# Reading a nanobody's grip on an ADF-H domain

Look first at the surface. The target is an ADF-H domain-containing protein from Basidiomycota, and the sequence shown may be one domain of it; this fold is best known from actin-binding proteins such as cofilin. The patch the binder covers runs from a strand lined with acidic side chains, through a threonine-containing loop, to the end of a helix and the loop after it. What should a binder place against a surface so rich in negative charge?

Our binder is a nanobody, a single antibody domain with three variable loops, CDR1 to CDR3. Every structure and every outcome discussed here was computed, not measured in a laboratory.

Target sequence: MASNSSTIDIPSSVVVRIQKFRLTPSKAAITALVFKIDRKTLTLEIEEELTTGLTCVEDLIQELPENSPRFLIVNYKLNHRDGRVSYPLFLLYWAPQTSPLDLSTLYASALSNFSVKSDVAKVIDVRDAEISTSQLNQRLGA

Starting nanobody: DVQLVESGGGLVQPGGSLRLSCAASESISRFYRMAWYRQGPGEQRELVAVINIEGNTNYADSVKGRFTISRDNAKNMVYLLMSNLRPEDTAVYYCNRRERSPWGQGTQVTVSS

Predicted structure:
């Protein structure tokens, strides 16, 4: 269900950066853009780009804060059971249940607009502060 | 879990310098980032400095120009060189990858005359 209501600004520079990320080939198993909402300006910002050192989703999770939400756009090497390899791009909604309620609400309110602006419709939410490679692959259709 | 041991804190006069060290129990060469945090009396822990796997750094505005973070992957060490210290820099300093458990014991820095 799409929502156009948002109190969070998503600058065009962020959208442009996502497009460049989408179009840049990568040999890594995982690359990602990590986004944080700046509470003072109510603006979505790119916090980091993760380009090396990630071999599995478990490694990615270790780079995320334990008690604070984030959005990520993830380019992921997916090995299918039939032997095909694909590189799906998905939105990882990092929303640990231990996050302060006001932060959780803020990110939840921005999710639909960010999915639209990023042009990434596949959303994988993680609320238990964990996701295994097996679980992620299953959710991605492998 | 990676164990992190902070050291190098102490009592120093305003304007002085200290070098903090963080020893990791495992290789840090694969860690995307390492960071220093500090917690003053009655305050929440705050991010002070970050260094990523490519060597790029970021600093809190309150310490920019005075503190330098570095990492030595071969020695599994992260450092924070603090110069021109001020009383408001008084805190327990911690290193970590992110705001994640577990945390080390920290090292106390006290800036007073």
């Amino acid at each position: 269900m799409a929502s156009n209501s948002s109190t969070i600004d998503i600058p065009s520079s962020v959208v442009v950066r996502i497009q460049k990320f989408r179009l840049t080939p990568s040999k890594a198993a995982i690359t990602a853009l990590v986004f944080k909402i700046d509470r003072k300006t109510l603006t979505l910002e790119i916090e980091e780009e993760l380009t090396t050192g990630l071999t599995c989703v478990e490694d990615l999770i270790q780079e995320l804060p334990e008690n604070s939400p984030r959005f990520l756009i993830v380019n992921y090497k997916l090995n299918h059971r039939d032997g095909r390899v694909s590189y799906p791009l998905f939105l990882l909604y990092w929303a640990p249940q231990t996050s302060p309620l006001d932060l959780s609400t803020l990110y939840a309110s921005a999710l639909s607009n960010f999915s639209v602006k990023s042009d990434v419709a596949k959303v994988i939410d993680v609320r238990d502060a964990e996701i295994s490679t097996s679980q992620l692959n299953q959710r991605l259709g492998a | 879990d990676v164990q992190l041991v902070e050291s190098g804190g102490g009592l120093v006069q305003p304007g002085g310098s200290l070098r903090l060290s963080c020893a990791a129990s495992e290789s840090i060469s694969r860690f995307y980032r390492m960071a220093w945090y500090r917690q003053g009396p009655g305050e929440q822990r705050e991010l002070v400095a970050v260094i990523n796997i490519e060597g790029n750094t970021n600093y809190a505005d309150s310490v920019k120009g005075r503190f330098t973070i570095s990492r030595d992957n071969a020695k599994n060490m992260v450092y924070l060189l603090m110069s021109n210290l001020r009383p408001e820099d008084t805190a327990v300093y911690y290193c970590n990858r992110r705001e994640r458990s577990p945390w080390g014991q920290g090292t106390q820095v006290t800036v007073s005359s």

Residues are numbered sequentially along each chain, not by an antibody scheme. In the starting model, the binder's Tyr32 and Arg33 (CDR1) meet the target's Glu48, with Tyr32 also reaching Glu49, Leu50 and Glu63. Glu54 (CDR2) hydrogen-bonds to Thr51. From CDR3, Arg97 and Arg98 pair with target glutamates, while Glu99, Arg100 and Ser101 lie along the stretch from Gln62 to Glu66. Each mutant below changes the working design, meaning the best one so far.

## I53T

Ile53 sits in CDR2, where it only grazes the target's Thr52. Can we order I53T, swapping a greasy side chain for a small polar one, without worrying about losing binding?

No, binding likely drops, and by a wide margin. The model finds no placement of this mutant that it trusts, so there are no new contacts to read. The old contact was too slight to explain so large a loss. The working design keeps Ile53.

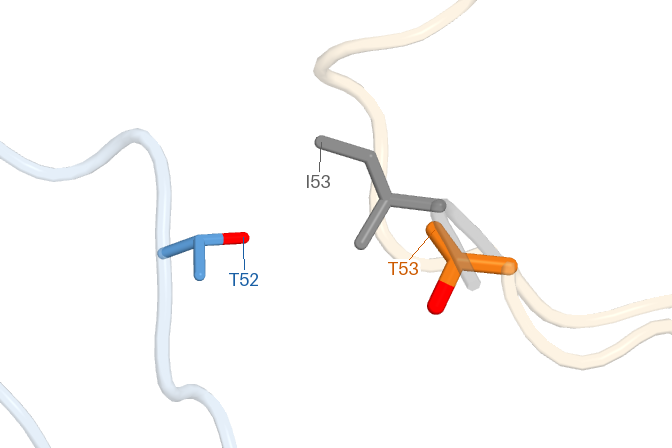
Close-up of I53T, with the old side chain in gray, the new one in orange and the target's Thr52 in blue. Only one of the repeated predictions is pictured each time, with dashes for its possible hydrogen bonds; the discussion ignores those that don't recur across predictions.

## R100G

In CDR3, Arg100 lies against the target's Gln62 and Glu66, and its side chain hydrogen-bonds to the backbone of Leu64. What is the effect of R100G on binding?

Negative, says the prediction, and strongly so. Again no reliable pose emerges. Glycine has no side chain with which to replace those contacts, which is probably much of the trouble. Arg100 stays.

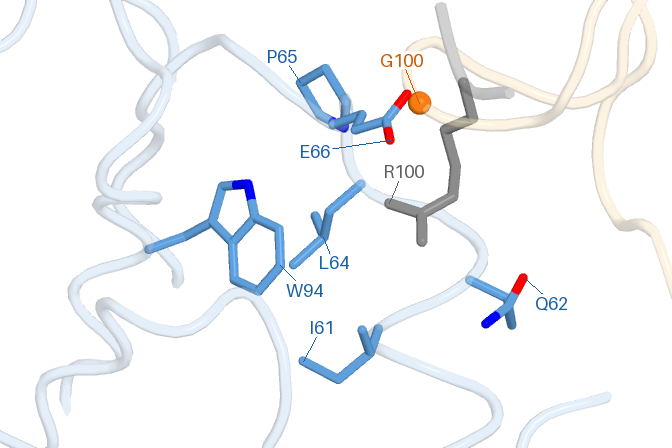
Close-up of R100G, laid onto the earlier design's pose, near the target's Ile61, Gln62, Leu64, Pro65, Glu66 and Trp94.

## R98Y

Arg98, also in CDR3, forms salt bridges with the target's Glu47 and Glu48, hydrogen-bonds to the backbone of Glu63, and packs against Glu63 and Leu64. It also sits close to Arg70, a target residue of like charge. Say we engineer R98Y into the binder: gain, loss, or no real change?

Gain, by prediction. Tyr98 keeps just a hydrogen bond to Glu47, yet the neighbors pick up others: Tyr32 to Thr52, Arg33 to the backbone of Glu63, and Asn52 to Glu48. Removing a positive charge from beside Arg70 may help. R98Y joins the working design.

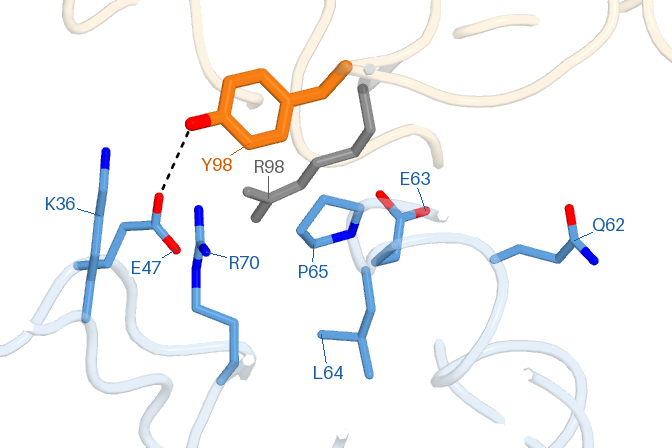
Close-up of R98Y, with the target's Lys36, Glu47, Gln62, Glu63, Leu64, Pro65 and Arg70.

## R33Y

Arg33 in CDR1 now makes a salt bridge with the target's Glu47 and hydrogen-bonds to the backbone of Glu63. Is binding impaired by R33Y, which puts an aromatic ring in its place?

Yes, impaired, and the predicted loss is large. The model gives no dependable pose for the mutant. Tyrosine carries no positive charge to answer the glutamate, a likely reason for the fall. Arg33 remains.

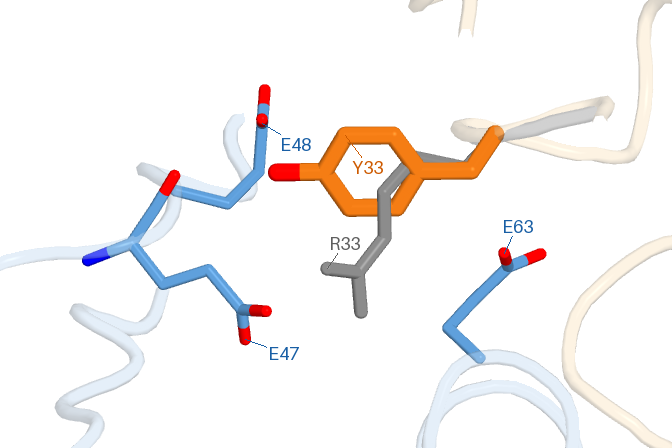
Close-up of R33Y, laid onto the earlier design's pose, near the target's Glu47, Glu48 and Glu63.

## E54G

Glu54 in CDR2 began with a hydrogen bond to Thr51, but in the current model it holds no steady contact with the target. Does E54G do anything to binding at all?

Yes, it is predicted to strengthen it. Gly54 makes no steady contact either, so the contacts do not account for the gain. One possibility is that shedding a negative charge suits a surface already crowded with glutamates. The working design now carries E54G as well as R98Y.

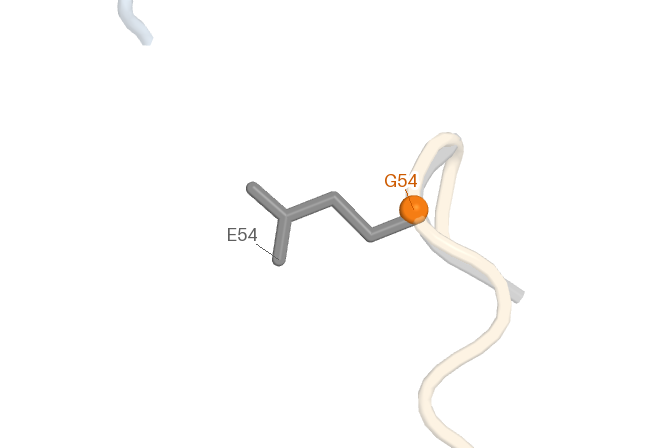
Close-up of E54G, where no target residue is close enough to be drawn.

## Y98R

Tyr98 now hydrogen-bonds to the target's Glu47 and Arg70 and packs against Glu47. Can we order Y98R, restoring the original arginine, without worrying about binding?

No, the model expects a large drop. On paper Arg98 looks busy: salt bridges with Glu47 and Glu48, a hydrogen bond to the backbone of Glu63, and packing on Leu64 and Pro65. Meanwhile Asn52 no longer packs on Glu48, and Glu99 loses both its packing on Pro65 and its backbone pairing with Glu66. Those losses next door may outweigh the new salt bridges. Tyr98 stays.

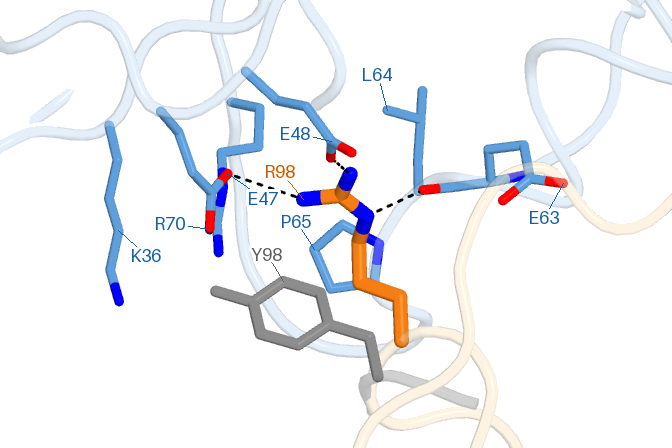
Close-up of Y98R, with the target's Lys36, Glu47, Glu48, Glu63, Leu64, Pro65 and Arg70.

## S101G

Ser101, in CDR3, holds the target's Glu66 twice, once through its own backbone and once through its side chain. What does S101G do to predicted binding?

Harm, and a great deal of it. Gly101 keeps the backbone hydrogen bond to Glu66 but has no hydroxyl to make the second one. That missing bond is the plainest explanation. Ser101 is retained.

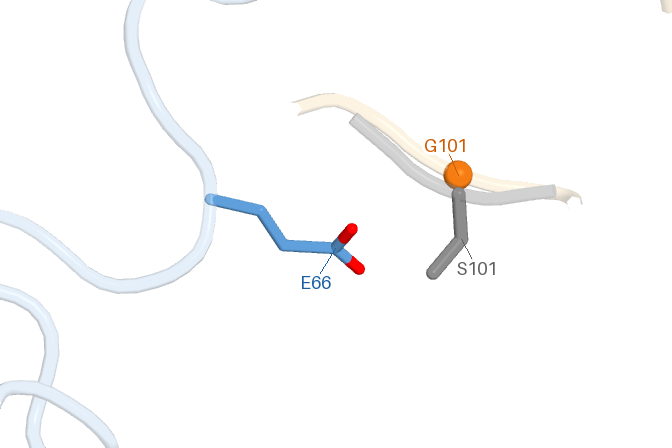
Close-up of S101G, with the target's Glu66.

## N52D

Asn52 in CDR2 hydrogen-bonds to the target's Glu48 and packs against it. Suppose we introduce N52D, nearly the same shape but negatively charged. Gain, loss, or no real change?

Loss, and a large one in the prediction. No confident placement survives. Setting an aspartate where the neighbor is a glutamate probably brings repulsion. The working design keeps Asn52.

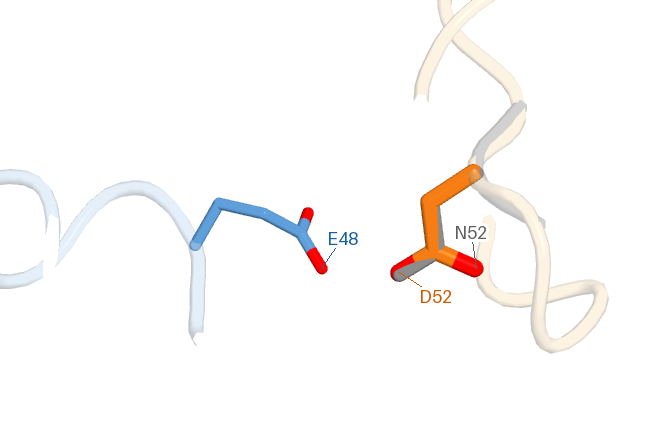
Close-up of N52D, laid onto the earlier design's pose, near the target's Glu48.

## R97K

Arg97 in CDR3 packs on the target's Gln62 and forms a salt bridge with Glu63. Is binding impaired by R97K, which preserves the positive charge?

Yes, impaired, according to the model, though less drastically than in the last mutant. Lys97 keeps the salt bridge and hydrogen-bonds to the backbone of Gln62, but the packing on Gln62 is gone. Arginine's larger, flatter end group may simply cover that residue better. Arg97 stays.

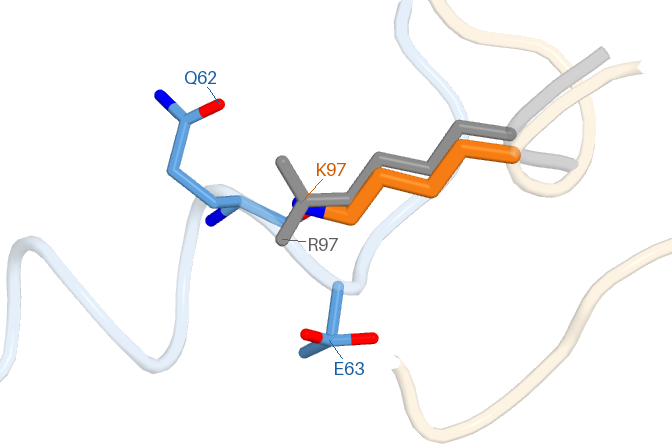
Close-up of R97K, with the target's Gln62 and Glu63.

## Y98A

Back to position 98, where Tyr98 hydrogen-bonds to the target's Glu47 and Arg70 and packs on Glu47. Y98A cuts nearly all of that away. Does it do anything to binding?

Yes, it is predicted to strengthen it. Ala98 merely packs on Glu63, but Arg33 now packs on Glu47 and gains a salt bridge with Glu48, giving up its hydrogen bond to the backbone of Glu63. Arg100 also reaches Ile61. A small side chain here may leave Arg33 more room to meet the glutamates. Ala98 replaces Tyr98 in the working design.

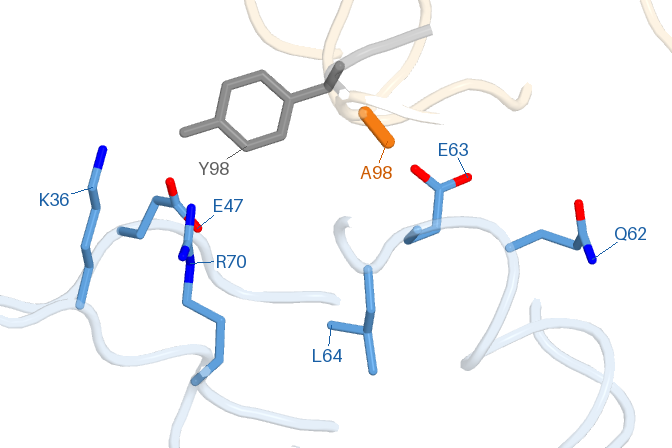
Close-up of Y98A, with the target's Lys36, Glu47, Gln62, Glu63, Leu64 and Arg70.

## E99D

Glu99 in CDR3 packs on the target's Pro65 and pairs backbone to backbone with Glu66. Can we order E99D, the same charge on a shorter side chain, and expect binding to hold?

No, binding likely drops. Yet Asp99 shows the same packing and the same backbone pairing, so the contacts do not explain the result. Glu99 is kept.

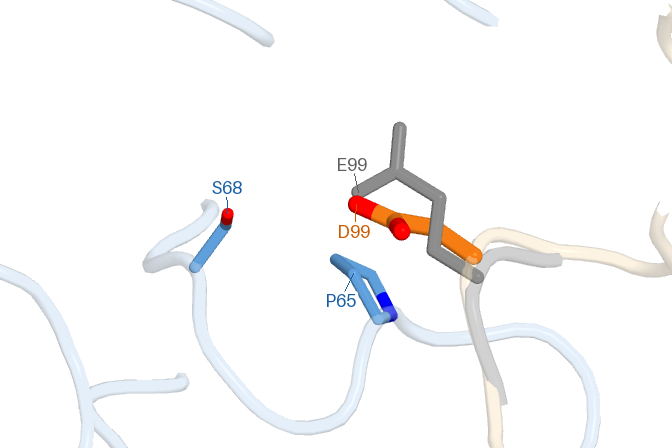
Close-up of E99D, with the target's Pro65 and Ser68.

## R33K

Arg33 now packs on both Glu47 and Glu48 of the target and makes salt bridges with both. What is the effect of R33K?

Negative, by prediction. Lys33 holds Glu48 but lets go of Glu47. Around it, Asn52 loses its contacts with Glu48, and Arg100 no longer packs on Ile61. Charge alone seems insufficient; arginine's broader charged group may be better at engaging two glutamates at once. Arg33 stays.

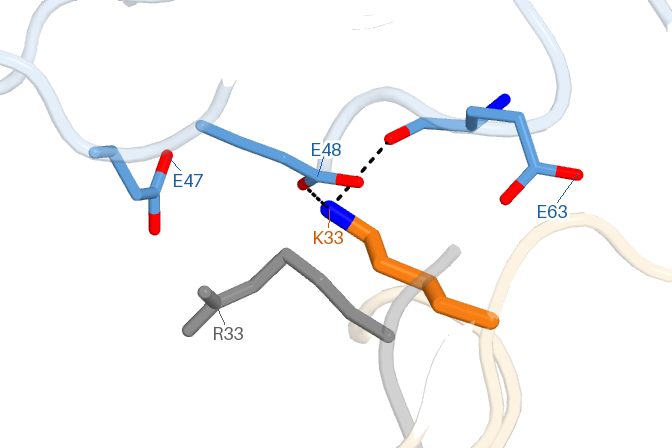
Close-up of R33K, with the target's Glu47, Glu48 and Glu63.

## R100Q

Arg100 now packs on the target's Ile61, Gln62, Leu64 and Glu66, and its side chain hydrogen-bonds to the backbone of Ile61 and Leu64. Say we engineer R100Q: gain, loss, or no real change?

Loss, and the model makes it a heavy one. Gln100 still hydrogen-bonds to the target's backbone, at Gln62 and Leu64, but all the packing disappears. Arg33 also drops its salt bridge with Glu48, and Arg97 its packing on Gln62. The shorter side chain probably covers too little surface. Arg100 remains.

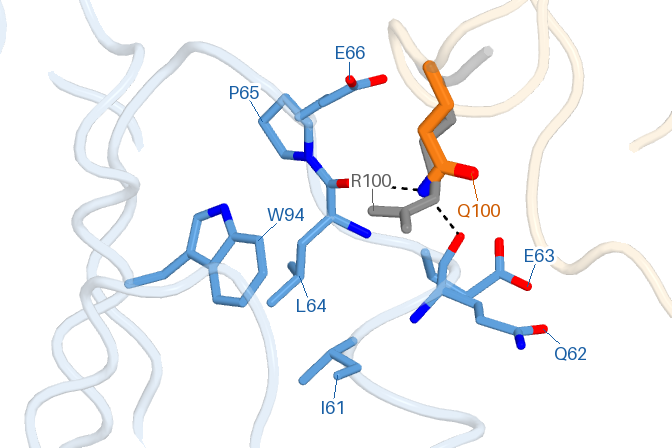
Close-up of R100Q, with the target's Ile61, Gln62, Glu63, Leu64, Pro65, Glu66 and Trp94.

## R100K

Then what if the charge and much of the length are kept? Arg100 has the same packing and backbone hydrogen bonds as before. Is binding impaired by R100K?

Yes, and again the predicted loss is large. Lys100 retains both backbone hydrogen bonds, to Ile61 and Leu64, but packs only on Gln62, and Glu99 loses its backbone pairing with Glu66. The reduced packing is the likely culprit, as lysine lacks arginine's flat end group. The working design is unchanged.

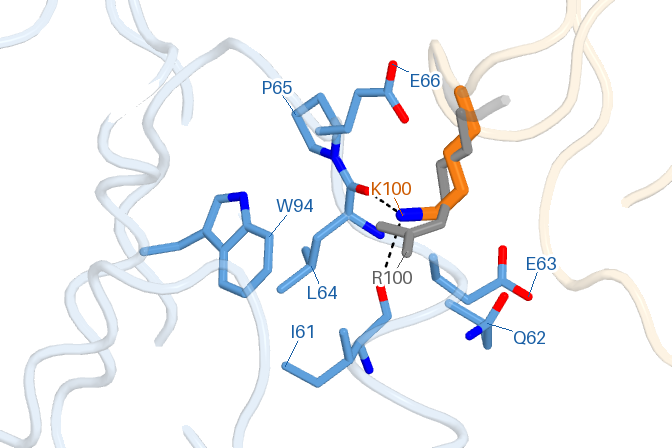
Close-up of R100K, with the target's Ile61, Gln62, Glu63, Leu64, Pro65, Glu66 and Trp94.

## A98V

Ala98 packs on the target's Glu63. Does A98V, a modest increase in bulk, do anything to binding at all?

Yes, it is predicted to weaken it. Val98 makes only glancing contact with Leu64 and Pro65. Arg33 regains a hydrogen bond to the backbone of Glu63 but loses its salt bridge with Glu48, and Arg100 leaves Ile61. The extra bulk may crowd Arg33. Ala98 stays.

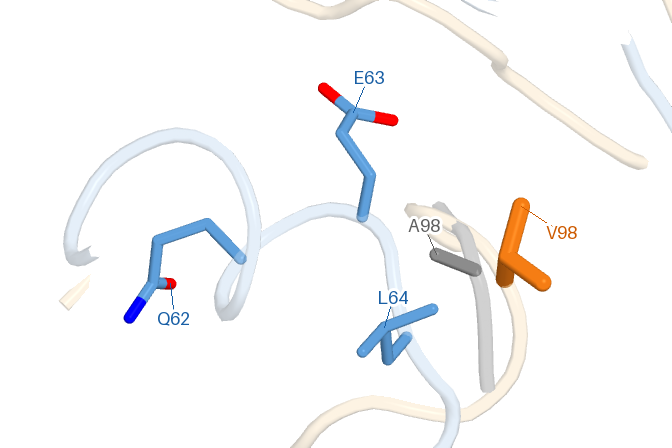
Close-up of A98V, with the target's Gln62, Glu63 and Leu64.

## Y32H

Tyr32 in CDR1 packs on the target's Glu48, Leu50, Thr52, Leu54 and Glu63. Its side chain hydrogen-bonds to Thr52 and to the backbone of Thr51 and Thr52, while its own backbone bonds to Glu63. Can we order Y32H without worrying about losing binding?

Yes, binding should hold about steady. His32 gives up the packing on Glu48 and Thr52 and the bond to Thr52's side chain, but it keeps the rest and adds a side-chain hydrogen bond to Glu63. Both residues are aromatic and polar, which may be why the exchange is nearly even. With no predicted gain, Tyr32 stays.

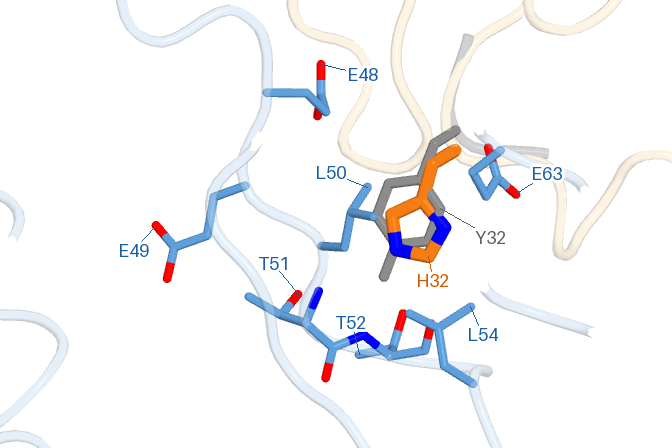
Close-up of Y32H, with the target's Glu48, Glu49, Leu50, Thr51, Thr52, Leu54 and Glu63.

## The design that remains

The best design overall is the start plus R98A + E54G, with position 98 having passed through tyrosine on the way. It is predicted to bind far better than the starting nanobody, and the model is confident of its interface.

Final nanobody: DVQLVESGGGLVQPGGSLRLSCAASESISRFYRMAWYRQGPGEQRELVAVINIGGNTNYADSVKGRFTISRDNAKNMVYLLMSNLRPEDTAVYYCNRAERSPWGQGTQVTVSS

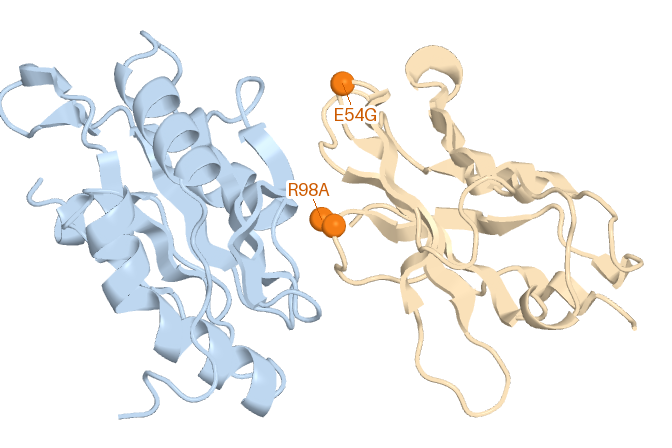
The whole final complex, with the target in pale blue, the binder in pale orange, and the side chains that differ from the start as orange spheres.

## What this target wants from a binder

What do the predictions favor? Arginine, in the right places. Arg33 answers Glu47 and Glu48, Arg97 holds Glu63 and covers Gln62, and Arg100 spreads over Ile61 to Glu66. Lysine was predicted to be worse at all three, so positive charge alone does not suffice.

But more arginine is not always better. At position 98, arginine trailed tyrosine and tyrosine trailed alanine, while valine fell short of alanine. Small and uncharged is favored there, perhaps because it leaves Arg33 free.

Around these, keep an aromatic residue at 32, where tyrosine and histidine came out about equal, along with Asn52 beside Glu48 and Ser101 on Glu66. Avoid placing negative charge near the target's glutamates: N52D points that way, and E54G fits the idea without proving it. Ile53 and Glu99 also look worth keeping, though their contacts do not tell us why.